# Shaping a nanobody against a DNA packaging protein

A tryptophan ends the chain of our target, a DNA packaging protein, and the starting nanobody gathers aromatic and arginine side chains around it. The rest of the site spans helices and loops, met by the nanobody's framework and its three binding loops, CDR1 to CDR3.

Target sequence: MTDNDFITRLLAELNLDDVDETRATINSLMKQARAVLVSAINSNVDLKVYMNDDLFLGALDALTTQLFYDRTLENNFSLGVQMMLVQLQAKYLNKGGDSQW

Starting nanobody: DVQLVESGGGLVQAGGSLRLSCAASGFTYRTDFMYWGRQAPGKGREWVSGISSRGGFTAYASSVKGRFTISRDNAKNTLYLQMNNLKPEDTALYYCAKLPFYRDSDGELVPRRYWGQGTQVTVSS

Predicted structure:
Amino acid sequence: MTDNDFITRLLAELNLDDVDETRATINSLMKQARAVLVSAINSNVDLKVYMNDDLFLGALDALTTQLFYDRTLENNFSLGVQMMLVQLQAKYLNKGGDSQW
Amino acid sequence: DVQLVESGGGLVQAGGSLRLSCAASGFTYRTDFMYWGRQAPGKGREWVSGISSRGGFTAYASSVKGRFTISRDNAKNTLYLQMNNLKPEDTALYYCAKLPFYRDSDGELVPRRYWGQGTQVTVSS
């Protein structure tokens, strides 16, 4: 899935108009969420692998959505995101040689 | 400031047990996903185990599954790793870590790695 396809889908899920302002907002939140998720899982795995993994895309969708409604993250990641994160760690754990810890 | 302080390492005979502790401060520990990692001499860092904020979801590296148990005490802001049936290949510097981000002054998430200084575990044969 490309970044543009992800953003378009998420705008529709959030019932937002697909205009430059909303698209830029979601793109910024998605990039923040993705950078943190990749760092928490395994930075050595190619981003294309993650963007074709339905479990990762679900976590990215959920965390980006959480950031959209709660920019402060006062309760940190939701339990749903954490559940997906532990599964993603188990899936990508120590793959590709060195971990990026 | 985020602080993670590991303790409980030492020298132990193969087949022995140790319990590691990680004292956390400077962030909201009870809502954070926590990890243990280790680094053996001359090797890269290896992820060992992770635990969700309420402890309901855990995962382990295959090399330690069935021997190590991750747990947490949110009232004490403390993370634990119970290590049983230790082997010489478990010899490493053990680190705890939190989710690798901080919030900048604009409220944006920025990746940043946090881990402690580590505690040495040495397993003799």
């Amino acid at each position: 899935m490309t970044d543009n396809d992800f953003i378009t889908r998420l705008l529709a899920e959030l019932n937002l108009d697909d205009v430059d302002e909303t698209r830029a907002t979601i793109n910024s939140l998605m990039k923040q969420a993705r950078a943190v998720l990749v760092s928490a899982i395994n930075s050595n795995v190619d981003l294309k692998v993650y963007m074709n993994d339905d479990l990762f895309l679900g976590a990215l969708d959920a965390l980006t959505t959480q950031l959209f409604y709660d920019r402060t993250l006062e309760n940190n990641f939701s339990l749903g995101v954490q559940m997906m994160l532990v599964q993603l760690q188990a899936k990508y754990l120590n793959k590709g040689g060195d971990s990026q810890w | 400031d985020v602080q993670l302080v590991e303790s409980g390492g030492g020298l132990v005979q193969a087949g022995g047990s140790l319990r590691l502790s990680c004292a956390a401060s400077g962030f909201t520990y009870r809502t954070d996903f926590m990890y243990w990692g280790r680094q053996a001499p001359g090797k890269g860092r290896e992820w060992v185990s992770g635990i969700s904020s309420r402890g309901g979801f855990t995962a382990y590296a295959s090399s330690v599954k069935g021997r190590f148990t991750i747990s947490r005490d949110n009232a004490k802001n403390t993370l634990y790793l119970q290590m049983n049936n230790l082997k010489p290949e478990d010899t490493a510097l053990y680190y705890c870590a939190k989710l690798p981000f901080y919030r900048d002054s604009d409220g944006e998430l920025v990746p940043r790695r946090y881990w402690g200084q580590g505690t040495q575990v040495t397993v003799s044969s």

All structures and effects on binding here are a prediction model's estimates, not measurements. Each variant is built on the current lead, the best design so far, which is initially the starting nanobody.

## The helix around target Q82 and the terminal tryptophan

We first examine S53->H in CDR2, and the predicted result is a large loss of binding relative to the current lead. The serine hydrogen-bonds to target Q82 through both backbone and side chain, whereas the variant cannot be placed reliably. A ring may be too bulky here.

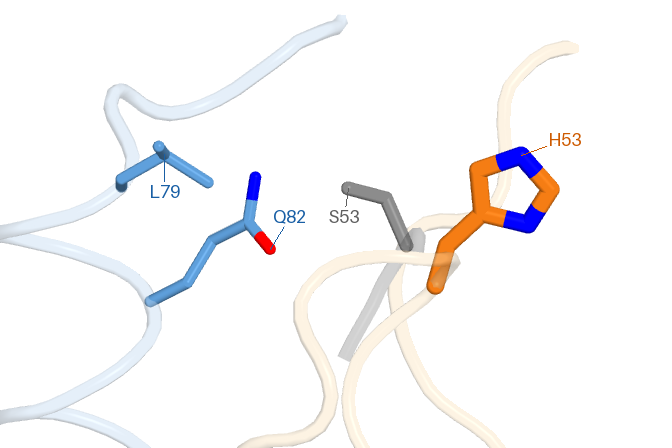
S53->H beside target L79 and Q82, with the old side chain gray, the new one orange and target residues blue. Dashes in these pictures mark polar contacts in a single prediction; some don't hold up in repeat predictions, and the text doesn't count them.

The F33->W + Y35->L + F101->H + E108->H variant is expected to bind far less avidly than the current lead. In the lead, binder F33 lies against target Q82, L85, V86 and Q89, and binder Y35 against target W101. In CDR3, F101 meets target V36 and F77, and E108 meets target Q32. The variant has no dependable pose. A polar histidine might suit those greasy partners poorly, but its effect is not isolated.

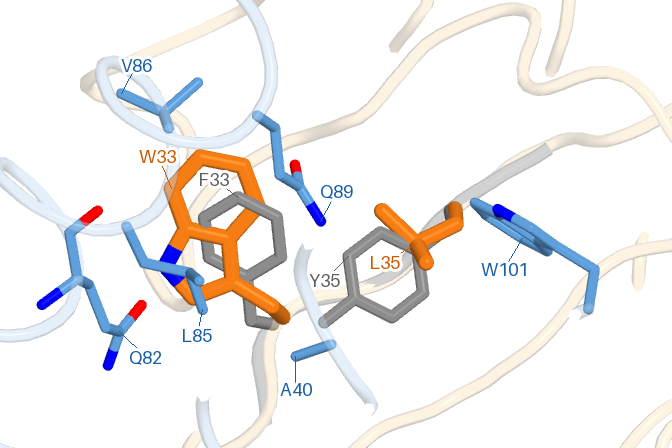
F33->W and Y35->L laid onto the earlier pose, near target Q82, L85, V86 and W101.

Next comes D32->L + F33->S + Y35->P + L99->A, which is modelled to bind much more weakly. Binder D32 originally hydrogen-bonds to target N76, and binder L99 touches target F77. The new contacts are uncertain, but shrinking hydrophobic side chains plausibly leaves gaps, and proline may distort the backbone.

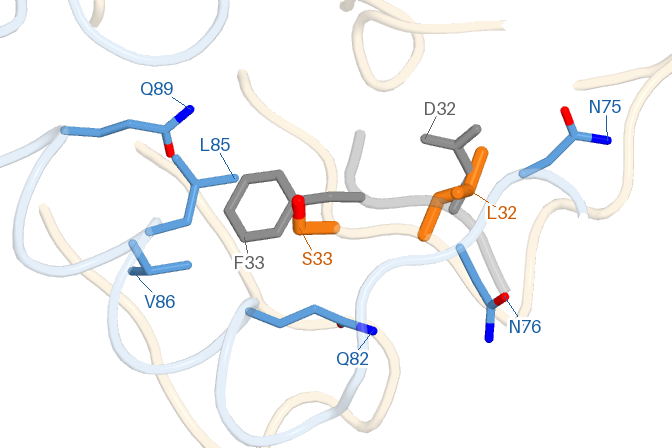
F33->S and D32->L, with target N75, N76, Q82 and V86.

For S53->A + L99->T + R103->W + R113->N, the predicted outcome is a large loss of affinity. In CDR3, R103 hydrogen-bonds to the backbone of target R71 and T72, while R113 bonds to target S43 and the backbone of target Q100. No trustworthy pose emerges. Losing these long hydrogen-bond donors is one possible cause.

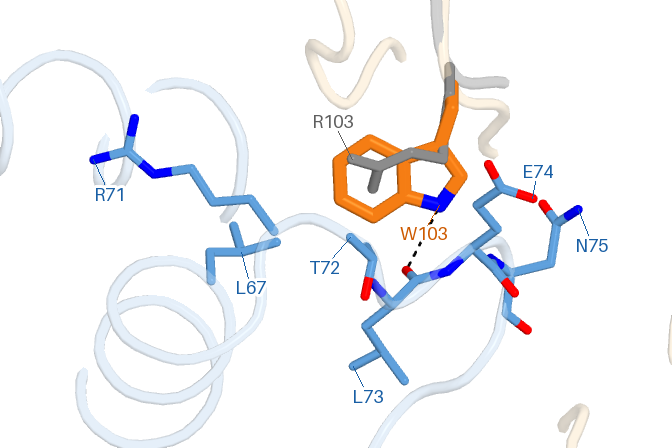
R103->W beside target R71, T72 and L73.

## CDR3 along target V36 and S39, with CDR1 and CDR2

Following P111->V, the nanobody is predicted to bind about as tightly as the current lead. This CDR3 position trades target A35 for V36 and S39. Elsewhere, binder Y35 and R103 gain hydrogen bonds to target Q89 and Q32, respectively, while binder D32 loses its bond to target N76. The changes may cancel, and the valine is not kept.

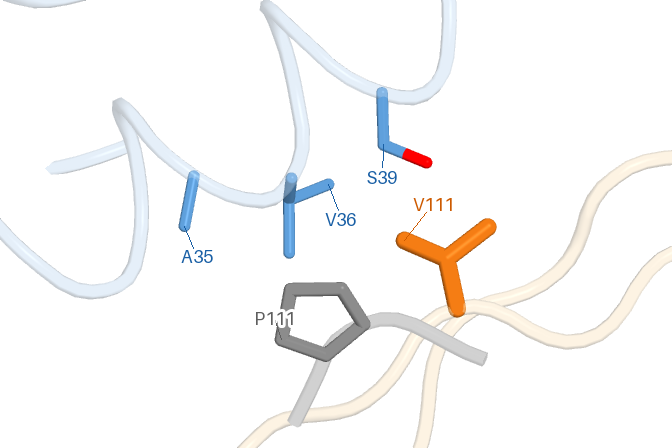
P111->V, with target A35, V36 and S39.

When we examine F33->M + Y35->K + E108->Q + P111->S, the computed result is rough parity with the current lead, which stays. Binder M33 retains target Q82, L85 and V86, and binder K35 still lies against target W101, suggesting that long, flexible chains can stand in for these rings. Binder Q108 has no lasting contact, and S111 only grazes target S39.

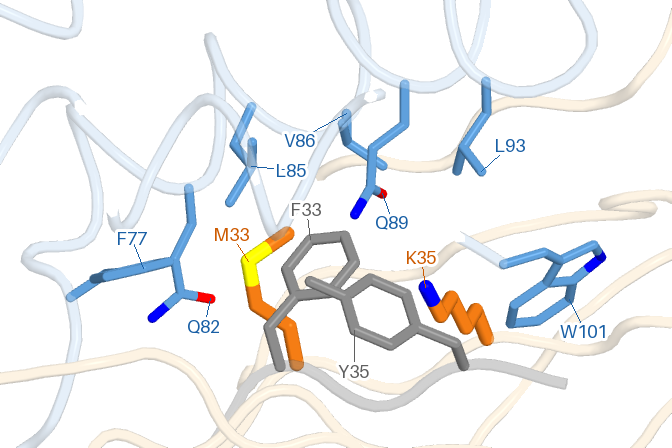
F33->M and Y35->K, with target Q82, L85, V86 and W101.

The F33->R + S53->Y + P100->I + R113->M variant should, by prediction, bind far less avidly. It replaces binder P100, which rests on target S39 and A40, and finds no reliable placement. Charge beside target L85 and V86, another ring at binder position 53 and the loss of binder R113's hydrogen bonds could each contribute.

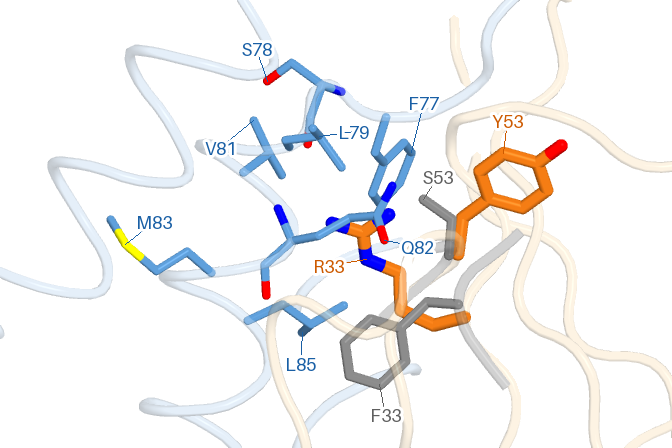
F33->R and S53->Y laid onto the earlier pose, near target F77, L79, Q82 and L85.

We then evaluate F33->N + Y35->V + R103->Q + P111->W, modelled to bind much more weakly. Its pose is unresolved. Shorter side chains may fail to reach the target helix, terminal tryptophan and R71 backbone, while a tryptophan may crowd the surface near target A35.

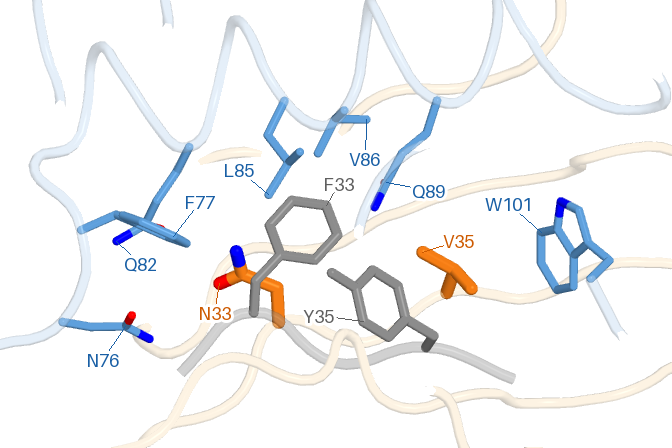
F33->N and Y35->V, with target Q82, L85, V86 and W101.

For T31->S + S53->D + R54->E + R113->E, the prediction is a steep loss of affinity. In the lead, binder T31 touches target N75, and binder R54 touches target L79. The variant gives no credible pose. Added negative charge may suit this acidic target poorly, and glutamate cannot donate hydrogen bonds as arginine does.

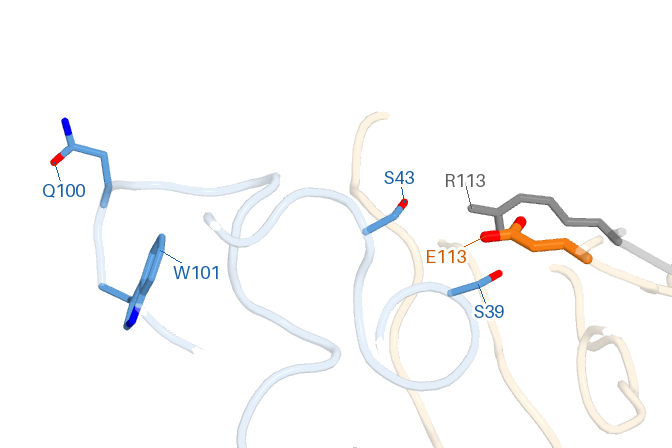
R113->E, with target S39, S43, Q100 and W101.

## CDR2 beside target L79 and M83

Following R54->K, the nanobody is predicted to bind more tightly, and this variant becomes the current lead. Lysine keeps the positive charge and leans on target L79 just as arginine does, so the contacts do not explain the gain.

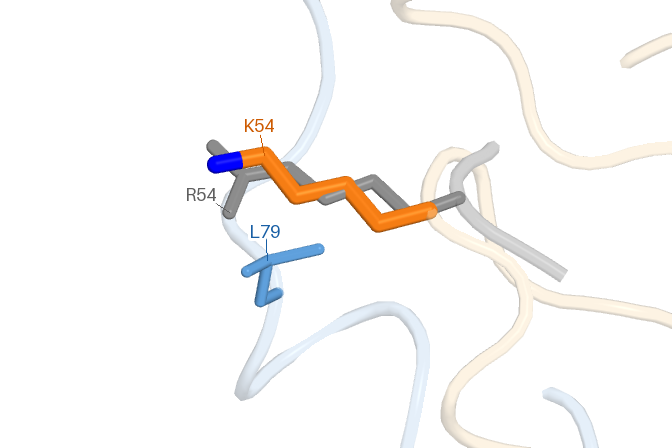
R54->K beside target L79.

With K54 carried forward, we examine I51->W + F57->L + A59->V + P100->E, and the computed result is a loss of binding. Binder L57 reaches target Q82 and V86 as well as M83, and binder V59 adds target A90 to V86. However, binder W51 loses a faint contact with target V86, and binder E100 leaves target S39 and A40. The bulky tryptophan or the new charge may outweigh the added packing.

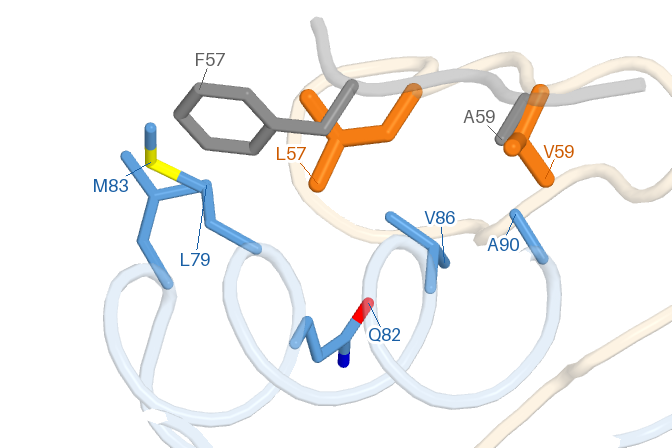
F57->L and A59->V, with target Q82, M83, V86 and A90.

## The loop around target N76 and the helix around target V36

The T31->S + S53->D + P100->V + P111->L variant is expected to bind much as the current lead does, and is not kept. Binder S31 moves from target N75 to hydrogen-bond with N76 and the F77 backbone, while binder D53 switches from target Q82 to N76. Binder V100 has no stable contact, but L111 takes over target S39 and A40. The original bonds to target Q82 thus seem replaceable in this setting.

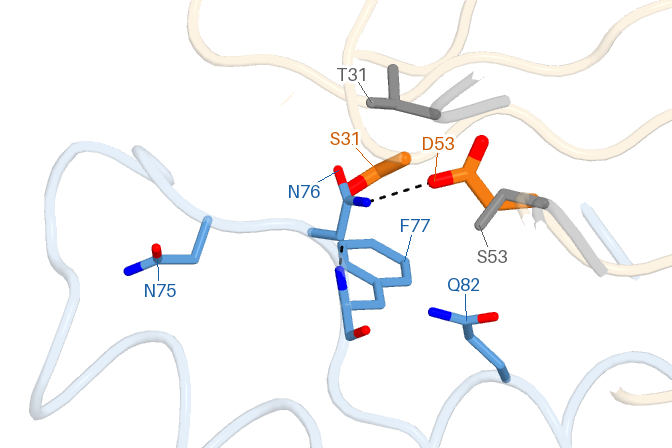
T31->S and S53->D, with the old binder laid onto the new pose, near target N75, N76, F77 and Q82.

Evaluated alone, R30->I is modelled to bind more weakly than the current lead. This CDR1 arginine has no steady partner, whereas isoleucine touches target N76 and bonds to it through its own backbone. Other contacts shift: target F77 gains binder F33 but loses binder L99, and binder F33 leaves target Q89. The rearrangement may cost more than it returns.

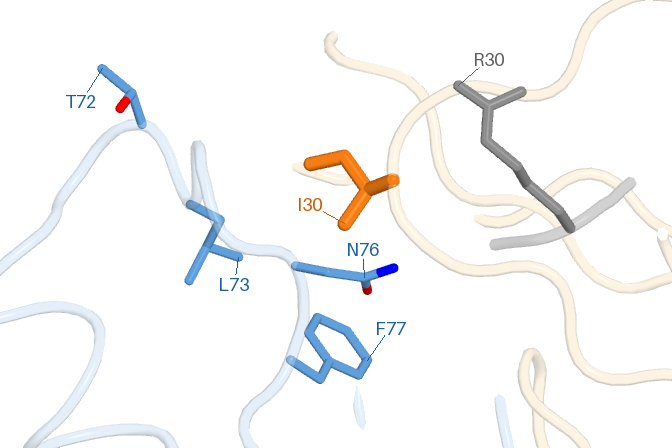
R30->I, with the old binder laid onto the new pose, near target T72, L73, N76 and F77.

For V110->R in CDR3, the predicted outcome is a loss of affinity. Valine makes no persistent contact, and arginine merely brushes target V36. Binder T31 and F101 gain contacts with target N76, leaving the loss unexplained.

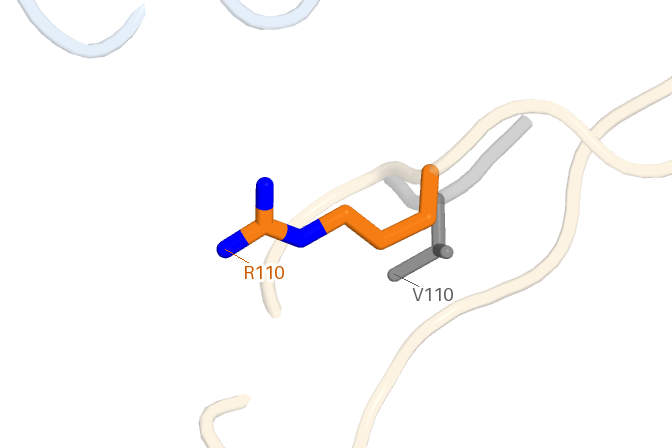
V110->R, with no target residue close enough to be drawn.

Following R30->I + P100->V + V110->R + P111->V, the nanobody is predicted to bind far more tightly, and all four substitutions enter the current lead. Binder I30 now meets target L73, and binder V111 moves from target A35 to V36, both hydrophobic pairings. Binder V100 gives up target S39 and A40, while binder R110 skims target V36. Binder T31 leaves target N75 to bond with N76 and rest against F77, as binder D32 loses its bond to target N76.

Singly, R30->I and V110->R are predicted losses, and P111->V is neutral in the starting design. P100->V is never tried alone. The substitutions probably depend on one another, and none can take sole credit.

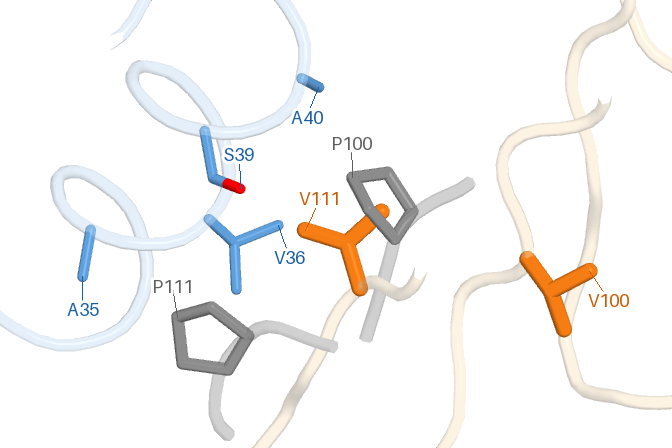
P111->V and P100->V, with target A35, V36, S39 and A40.

We examine the reversal R110->V, and the computed result is approximate parity with the current lead, which stays. Either side chain only brushes target V36, so the arginine appears unnecessary for the preceding gain.

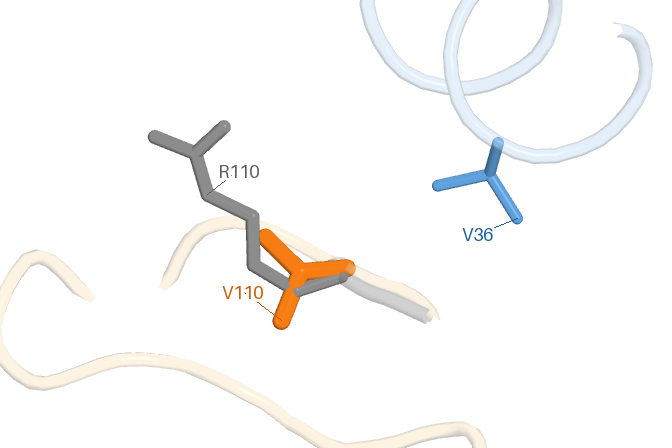
R110->V beside target V36.

## The whole interface

The best design overall carries R30->I + R54->K + P100->V + V110->R + P111->V. It is predicted to bind far better than the start, with a confidently modelled interface.

Final nanobody: DVQLVESGGGLVQAGGSLRLSCAASGFTYITDFMYWGRQAPGKGREWVSGISSKGGFTAYASSVKGRFTISRDNAKNTLYLQMNNLKPEDTALYYCAKLVFYRDSDGELRVRRYWGQGTQVTVSS

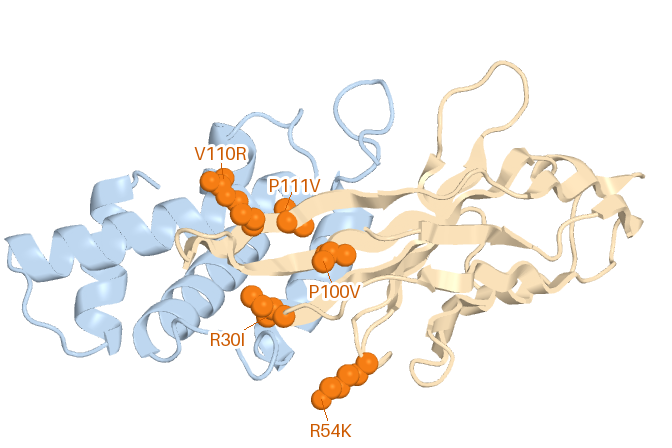
The final complex, with the target pale blue, the binder pale orange and side chains that differ from the start as orange spheres.

The predictions favor broad hydrophobic coverage. Binder F33 and F57 cover the target helix around Q82 and V86, with binder W47 against target A90 and L93. Binder F101 and L109 span target V36 and F77, while binder Y35, R45, Y95, A97, R113 and W115 surround target W101. Hydrogen bonds complete the fit: binder T31 and S53 reach target N76, and binder R103 and R113 reach the target backbone at R71 and at S39 and A40, respectively.

On the binder, the predictions favor lysine at 54 and branched hydrophobic residues at 30, 100 and 111 taken together. Positions 33 and 35 appear to need rings or long side chains. The predictions argue against a ring at 53 and, less certainly because these changes only come in groups, against short side chains at 33 and 35, replacing arginine at 103 or 113, or adding several acidic residues at once.